Mutating a nanobody against Gp51

The target is Gp51, or possibly one domain of it, with this sequence: MHAKEIRRNMTEEALSVEFVMRGHPRISLAELSEACRLSQASTEFIIEQMVCFGVARRGAFGRYSLTNEYENGII

The binder is a 116-residue nanobody that starts as: EVQLVESGGGLVQPGRSLTLSCAASGFISSFDVVGWYRQAPGKQRELVAAILRRRIIYADSVKGRFTISRDNAKNSIYLQMNSLRPEDTALYYCAALSAEENRQYWGQGTQVTVSS

Predicted structure:
Amino acid sequence: MHAKEIRRNMTEEALSVEFVMRGHPRISLAELSEACRLSQASTEFIIEQMVCFGVARRGAFGRYSLTNEYENGII
Amino acid sequence: EVQLVESGGGLVQPGRSLTLSCAASGFISSFDVVGWYRQAPGKQRELVAAILRRRIIYADSVKGRFTISRDNAKNSIYLQMNSLRPEDTALYYCAALSAEENRQYWGQGTQVTVSS
Repeated sequence: MHAKEIRRNMTEEALSVEFVMRGHPRISLAELSEACRLSQASTEFIIEQMVCFGVARRGAFGRYSLTNEYENGII
Repeated sequence: EVQLVESGGGLVQPGRSLTLSCAASGFISSFDVVGWYRQAPGKQRELVAAILRRRIIYADSVKGRFTISRDNAKNSIYLQMNSLRPEDTALYYCAALSAEENRQYWGQGTQVTVSS
């Protein structure tokens, strides 16, 4: 799975999550939901899919970041 | 490589308007998301507005007062800020995400200060 292929298949909602995360490292689910104007349920679904594909990771205190591998185009 | 340059910031009185501009240099035809962030001293950076493929989103604090737009022919992004309040005081950054390049570009920021 390459970063370019992952992004090509992203919904508009997932692109908004990525955009916000690039501007807000270590962001909580609540903050992400608010910034993207998505429900917490939808946001959680999207971010956990991103974790599953190695695009994002869950850090301390339930805060999320994009992985270095994704940001650097390795995956 | 794309560079983003913000302009239009300044000192204004509460209730007044400003238009911020963000000029992109280079090739930007593949931007999937463009937007504006702001950061006040001692606060976290927050999304102000973004243009997606089909949606435009605004922070609750600016809805009805701010309008984001883009002009693809000029490779430019704008933020019209009306009814400015002291809490809008911040450094405003333009940002653009290129899915094709797997890269988000940032400007250096333009200061907006709303004070009597």

The site is mostly helical. It includes the target's stretch from Glu12 to Gly23, with Phe19 along it, plus Arg7, Tyr70 and a helix end and loop at Cys36 to Leu38. The nanobody meets it with its framework and three binding loops, CDR1 to CDR3. Numbering is sequential along each chain and follows no antibody scheme. All structures and binding outcomes here are predicted, not measured.

Step 1. What do R53N in CDR2 and E100D in CDR3 do to the starting design?

Prediction: It ranks about the same, so the start remains the running best. Asn53 keeps the backbone hydrogen bond to target Glu12 but gives up arginine's packing on target Leu15, which binder Val33 now contacts. Either acid at position 100 only grazes target Lys4.

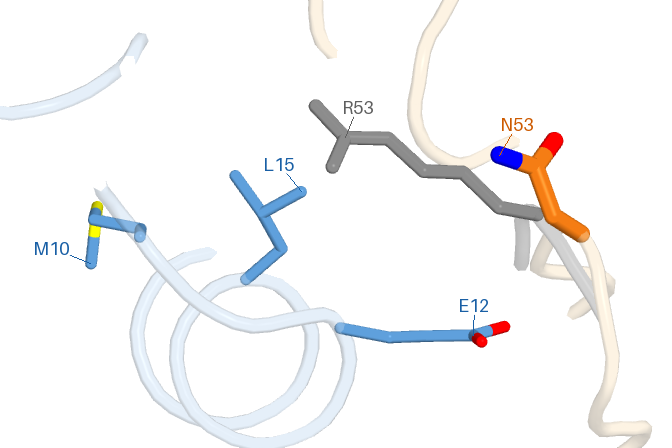
R53N near target Met10, Glu12 and Leu15, with the old side chain gray, the new one orange and target residues blue. Each close-up shows one of several predicted models, with close polar atoms joined by dashes; the discussion ignores those that don't recur across predictions.

Step 2. How does D32M in CDR1 fare together with R55D in CDR2?

Prediction: The pair ranks lower and is dropped. Met32 adds packing against target Arg7 and Leu15. Asp55, however, loses arginine's hydrogen bond to the backbone of target Cys36 and puts a negative charge beside target Glu12. Repulsion is a plausible cause, though neither mutation is tested alone.

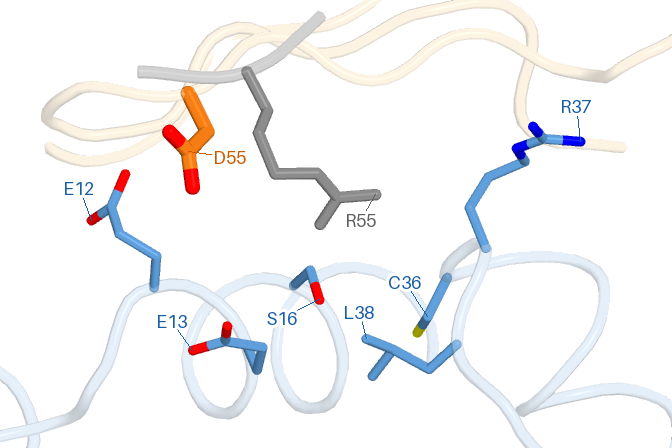
R55D among target Glu12, Ser16, Cys36 and Arg37.

Step 3. What happens when CDR3 takes N102P and Q104F?

Prediction: Predicted affinity is higher, and this becomes the running best. Asn102 hydrogen bonds to target Arg7, Arg22 and the Tyr70 backbone; Pro102 instead rests against target Ala3 and Tyr70, with a backbone hydrogen bond to Arg22. Phe104, like glutamine, lies against target Phe19 and Arg22. Proline's rigid ring may steady the loop, but this step cannot divide the credit.

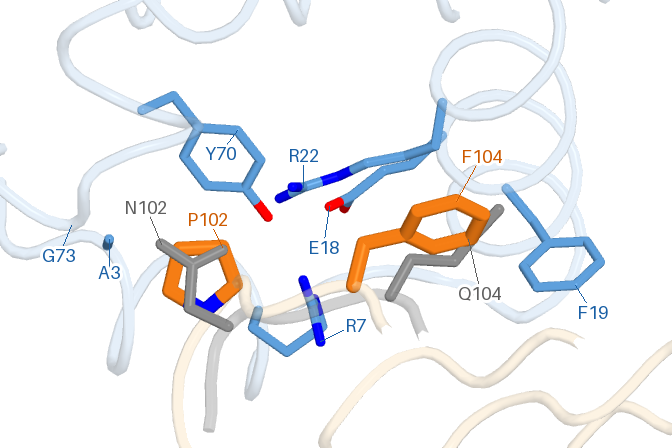
N102P and Q104F with target Ala3, Arg7, Phe19, Arg22 and Tyr70.

Step 4. Where do A99G and P102E, both in CDR3, leave the design?

Prediction: It ranks far lower, and both are discarded. Glu102 contacts target Lys4 and Arg7, abandoning proline's contacts with target Ala3, Tyr70 and Arg22. Position 99 makes little contact either way. Adding glycine while removing proline may leave the loop too flexible.

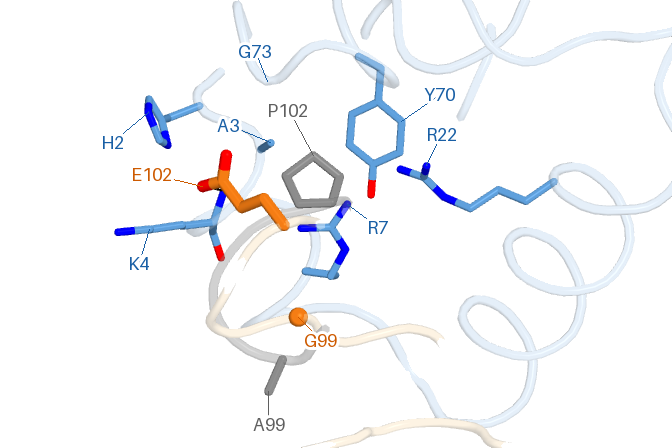
P102E and A99G near target Ala3, Lys4, Arg7, Arg22 and Tyr70.

Step 5. What about R53L with P102A?

Prediction: Predicted affinity is lower, so the running best stands. Leu53 loses arginine's hydrogen bond to the target Met10 backbone and its packing on target Leu15. Ala102 only brushes target Ala3 and Arg7, and proline's bond to target Arg22 is gone. Either loss could matter.

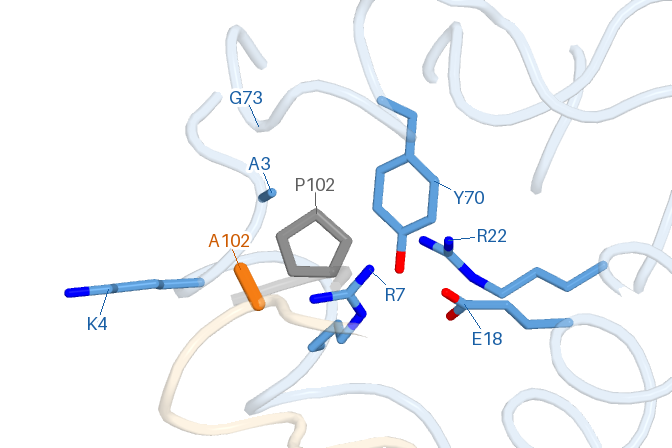
P102A beside target Ala3, Arg7, Arg22 and Tyr70.

Step 6. How does the design respond to L52A in CDR2?

Prediction: It ranks higher and becomes the running best. Leu52 presses against target Glu12 and Ser16, which alanine hardly reaches. Nearby, binder Arg53 and Arg55 lose backbone hydrogen bonds to target Glu12 and gain packing on target Glu12 and Glu13, respectively. Removing a bulky, nonpolar group may let the loop settle against this polar patch.

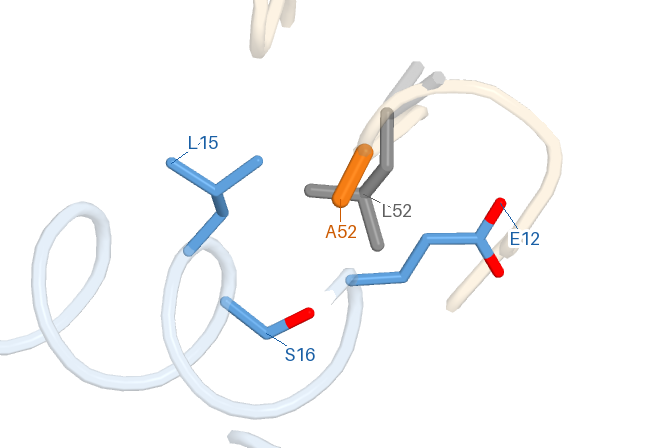
L52A facing target Glu12, Leu15 and Ser16.

Step 7. Does R53K, which keeps the positive charge, change the ranking?

Prediction: The rank is essentially unchanged, and Arg53 stays. Lysine preserves the packing on target Glu12 and Leu15 but lacks the hydrogen bond to the target Met10 backbone, suggesting that this bond is dispensable.

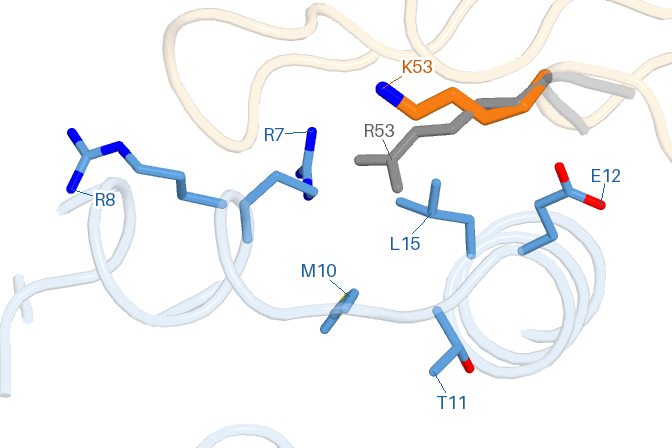
R53K near target Met10, Glu12 and Leu15.

Step 8. What comes of shortening a CDR3 acid with E101D?

Prediction: Predicted affinity holds level, and the mutation is not kept. Glu101 scarcely meets target Arg7, whereas Asp101 makes a backbone hydrogen bond to it. An added bond need not bring a net gain.

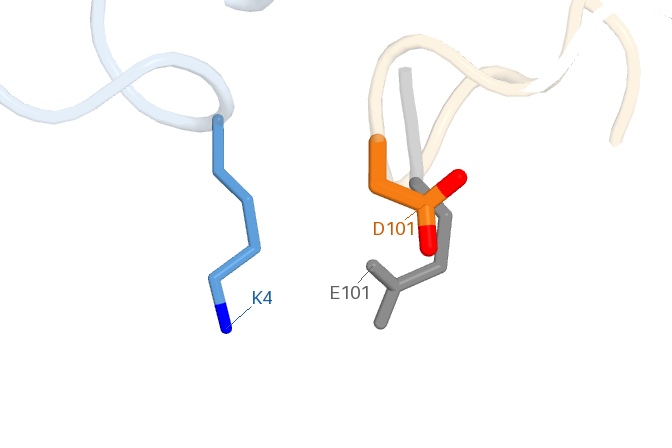
E101D with target Lys4.

Step 9. How do E100D and F104T compare with the running best?

Prediction: They rank about equal to it and are left out. Position 100 stays at the fringe of target Lys4. Thr104 trades phenylalanine's packing on target Phe19 and Arg22 for a hydrogen bond to Arg22, so an aromatic ring seems optional here.

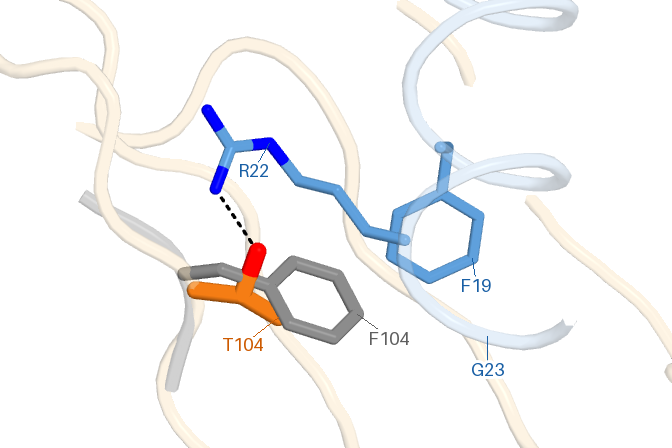
F104T beside target Phe19, Arg22 and Gly23.

Step 10. What follows from R54Y and R55N in CDR2?

Prediction: The design ranks lower, and both arginines stay. Tyr54 keeps the same contacts with target Glu12. Arg55 lies against target Glu12, Glu13 and Leu38 and hydrogen bonds to target Ser16 and the Cys36 and Arg37 backbones. Asn55 offers only a backbone bond to Glu12, making position 55 the likelier cause.

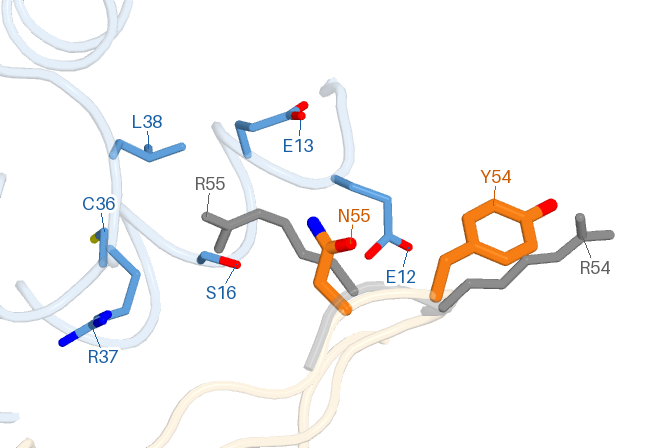
R55N and R54Y among target Glu12, Glu13, Ser16 and Cys36.

Step 11. What does an aromatic ring in CDR1 do, through D32Y?

Prediction: Predicted affinity is about the same, and Asp32 remains. Both side chains sit against target Leu15. Binder Glu101 gains a salt bridge to target Arg7 while binder Arg53 loses contacts, changes that may offset each other.

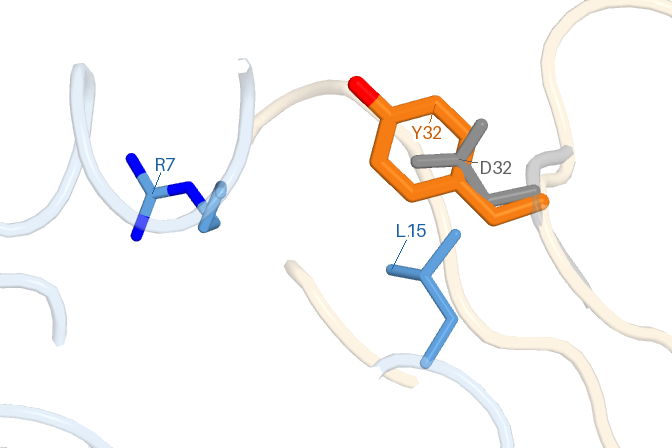
D32Y near target Arg7 and Leu15.

Step 12. How do two tryptophans, D32W and P102W, fare?

Prediction: The variant ranks far lower and is dropped. In the running best, Asp32 contacts target Leu15, and Pro102 fits against target Ala3 and Gly73 while bonding to target Arg22. The variant cannot be placed reliably, so its contacts offer no explanation. Since position 32 tolerates tyrosine, bulk at 102 is a reasonable suspect.

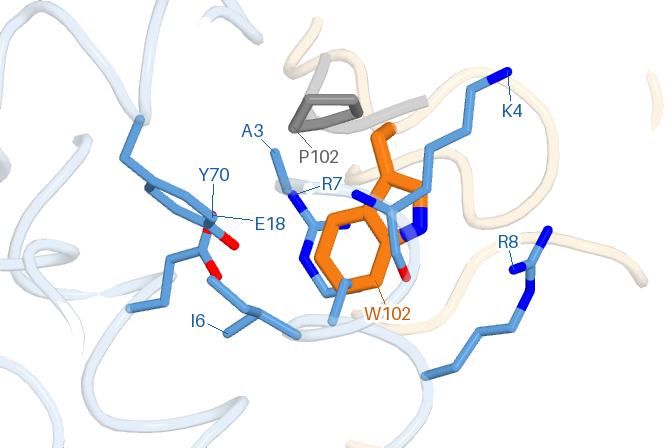
P102W, laid onto the earlier design's pose, with target Ala3, Lys4, Arg7 and Tyr70.

Step 13. What is the effect of A52H with F104E?

Prediction: Predicted affinity is far lower, and neither is kept. The modelled complex is too uncertain to read contacts from. Histidine may crowd target Glu12 and Ser16 where alanine leaves room, and glutamate may sit poorly by target Phe19, where phenylalanine packs.

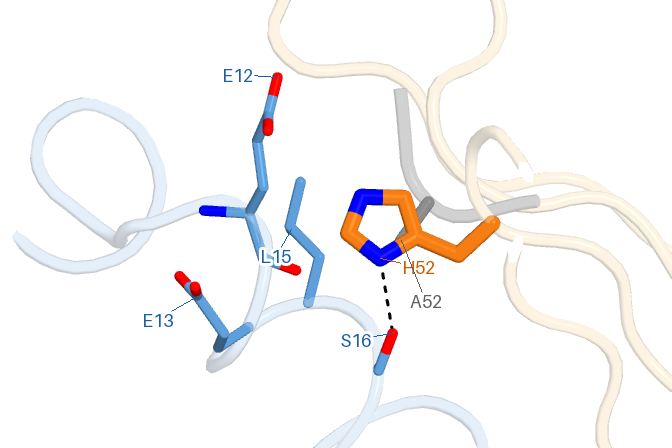
A52H with target Glu12, Glu13, Leu15 and Ser16.

Step 14. What does R55Y do on its own?

Prediction: It ranks far lower, so Arg55 stays. Tyrosine still contacts target Glu12 and hydrogen bonds to target Ser16, but loses target Glu13, Leu38 and the backbones of Cys36 and Arg37. Arginine probably suits this spot because its charge complements the acids while its tip donates hydrogen bonds in several directions.

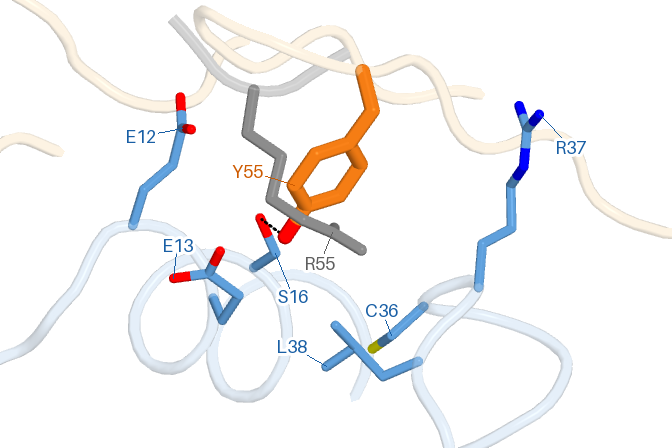
R55Y among target Glu12, Glu13, Ser16, Cys36, Arg37 and Leu38.

Step 15. Where does D32N with E100D rank?

Prediction: It comes out roughly level, leaving the running best in place. Asn32 meets target Leu15 as aspartate does, and position 100 still only skims target Lys4. The charge at 32 appears unnecessary.

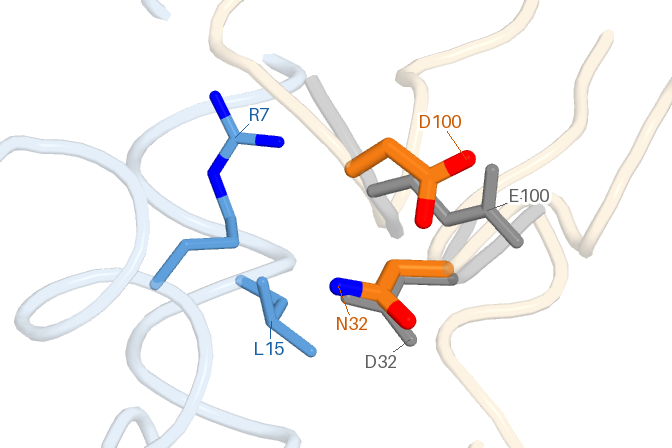
D32N and E100D with target Arg7 and Leu15.

Step 16. What results from R54H in CDR2 and S98D in CDR3?

Prediction: Predicted affinity is higher, and both join the running best. His54 keeps the backbone hydrogen bond to target Glu12 but loses arginine's packing there. Asp98, like serine, makes a backbone bond to target Arg7. These contacts do not explain the gain. Asp98 might benefit from nearby positive charge, but neither mutation is isolated.

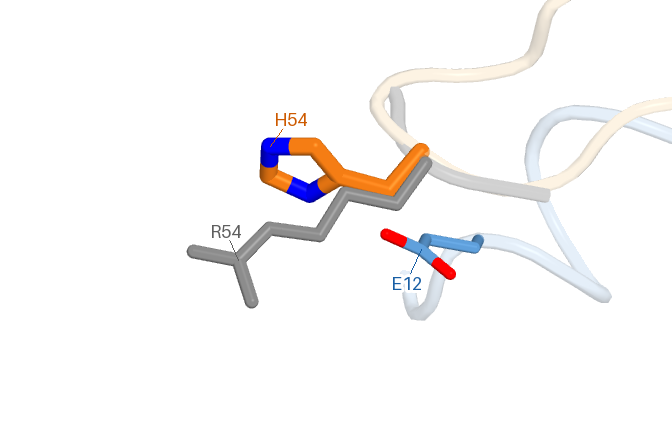
R54H beside target Glu12.

Step 17. How do the CDR3 mutations A96V and L97I turn out?

Prediction: They rank lower and are set aside. Position 96 makes little contact with target Phe19 either way. Ile97 keeps leucine's packing on target Arg7, Glu18 and Arg22 and adds Phe19. Yet binder Glu101 loses its salt bridge to target Lys4, and binder Pro102 loses contact with target Tyr70. Branching near the backbone may shift the loop.

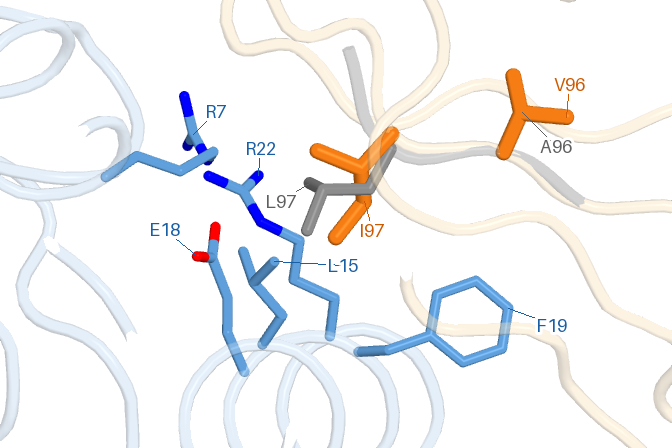
L97I and A96V near target Arg7, Glu18, Phe19 and Arg22.

The overall best comes from step 16, carries L52A, R54H, S98D, N102P and Q104F, and ranks far higher than the start, with a confidently predicted interface. Its sequence is: EVQLVESGGGLVQPGRSLTLSCAASGFISSFDVVGWYRQAPGKQRELVAAIARHRIIYADSVKGRFTISRDNAKNSIYLQMNSLRPEDTALYYCAALDAEEPRFYWGQGTQVTVSS

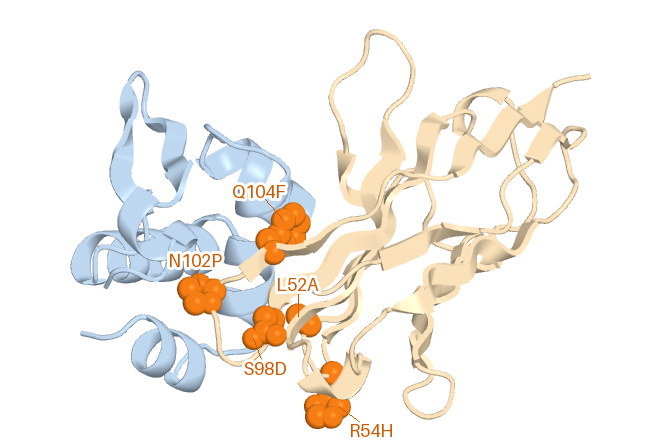
The whole final complex, with the target pale blue, the binder pale orange and side chains that differ from the start as orange spheres.

The predictions favor a binder that surrounds target Phe19 with nonpolar and aromatic side chains, here Val33, Tyr37, Leu47, Ala50, Ala95 and Phe104. Of these, only 104 is varied, and it also accepts threonine. In CDR2 they favor arginine at 55, spanning target Glu12, Glu13 and Ser16 and the backbones of Cys36 and Arg37, with a small alanine at 52. In CDR3 they favor proline at 102 near target Ala3, Arg22 and Tyr70, although every change there comes paired with another. Binder His54 and Asp98 are likewise favored as a pair.

Binder positions 32, 53, 100 and 101 tolerate some changes without predicted gain. The predictions argue against replacing Arg55 or Pro102, against combining histidine at 52 with glutamate at 104, and against pairing valine at 96 with isoleucine at 97.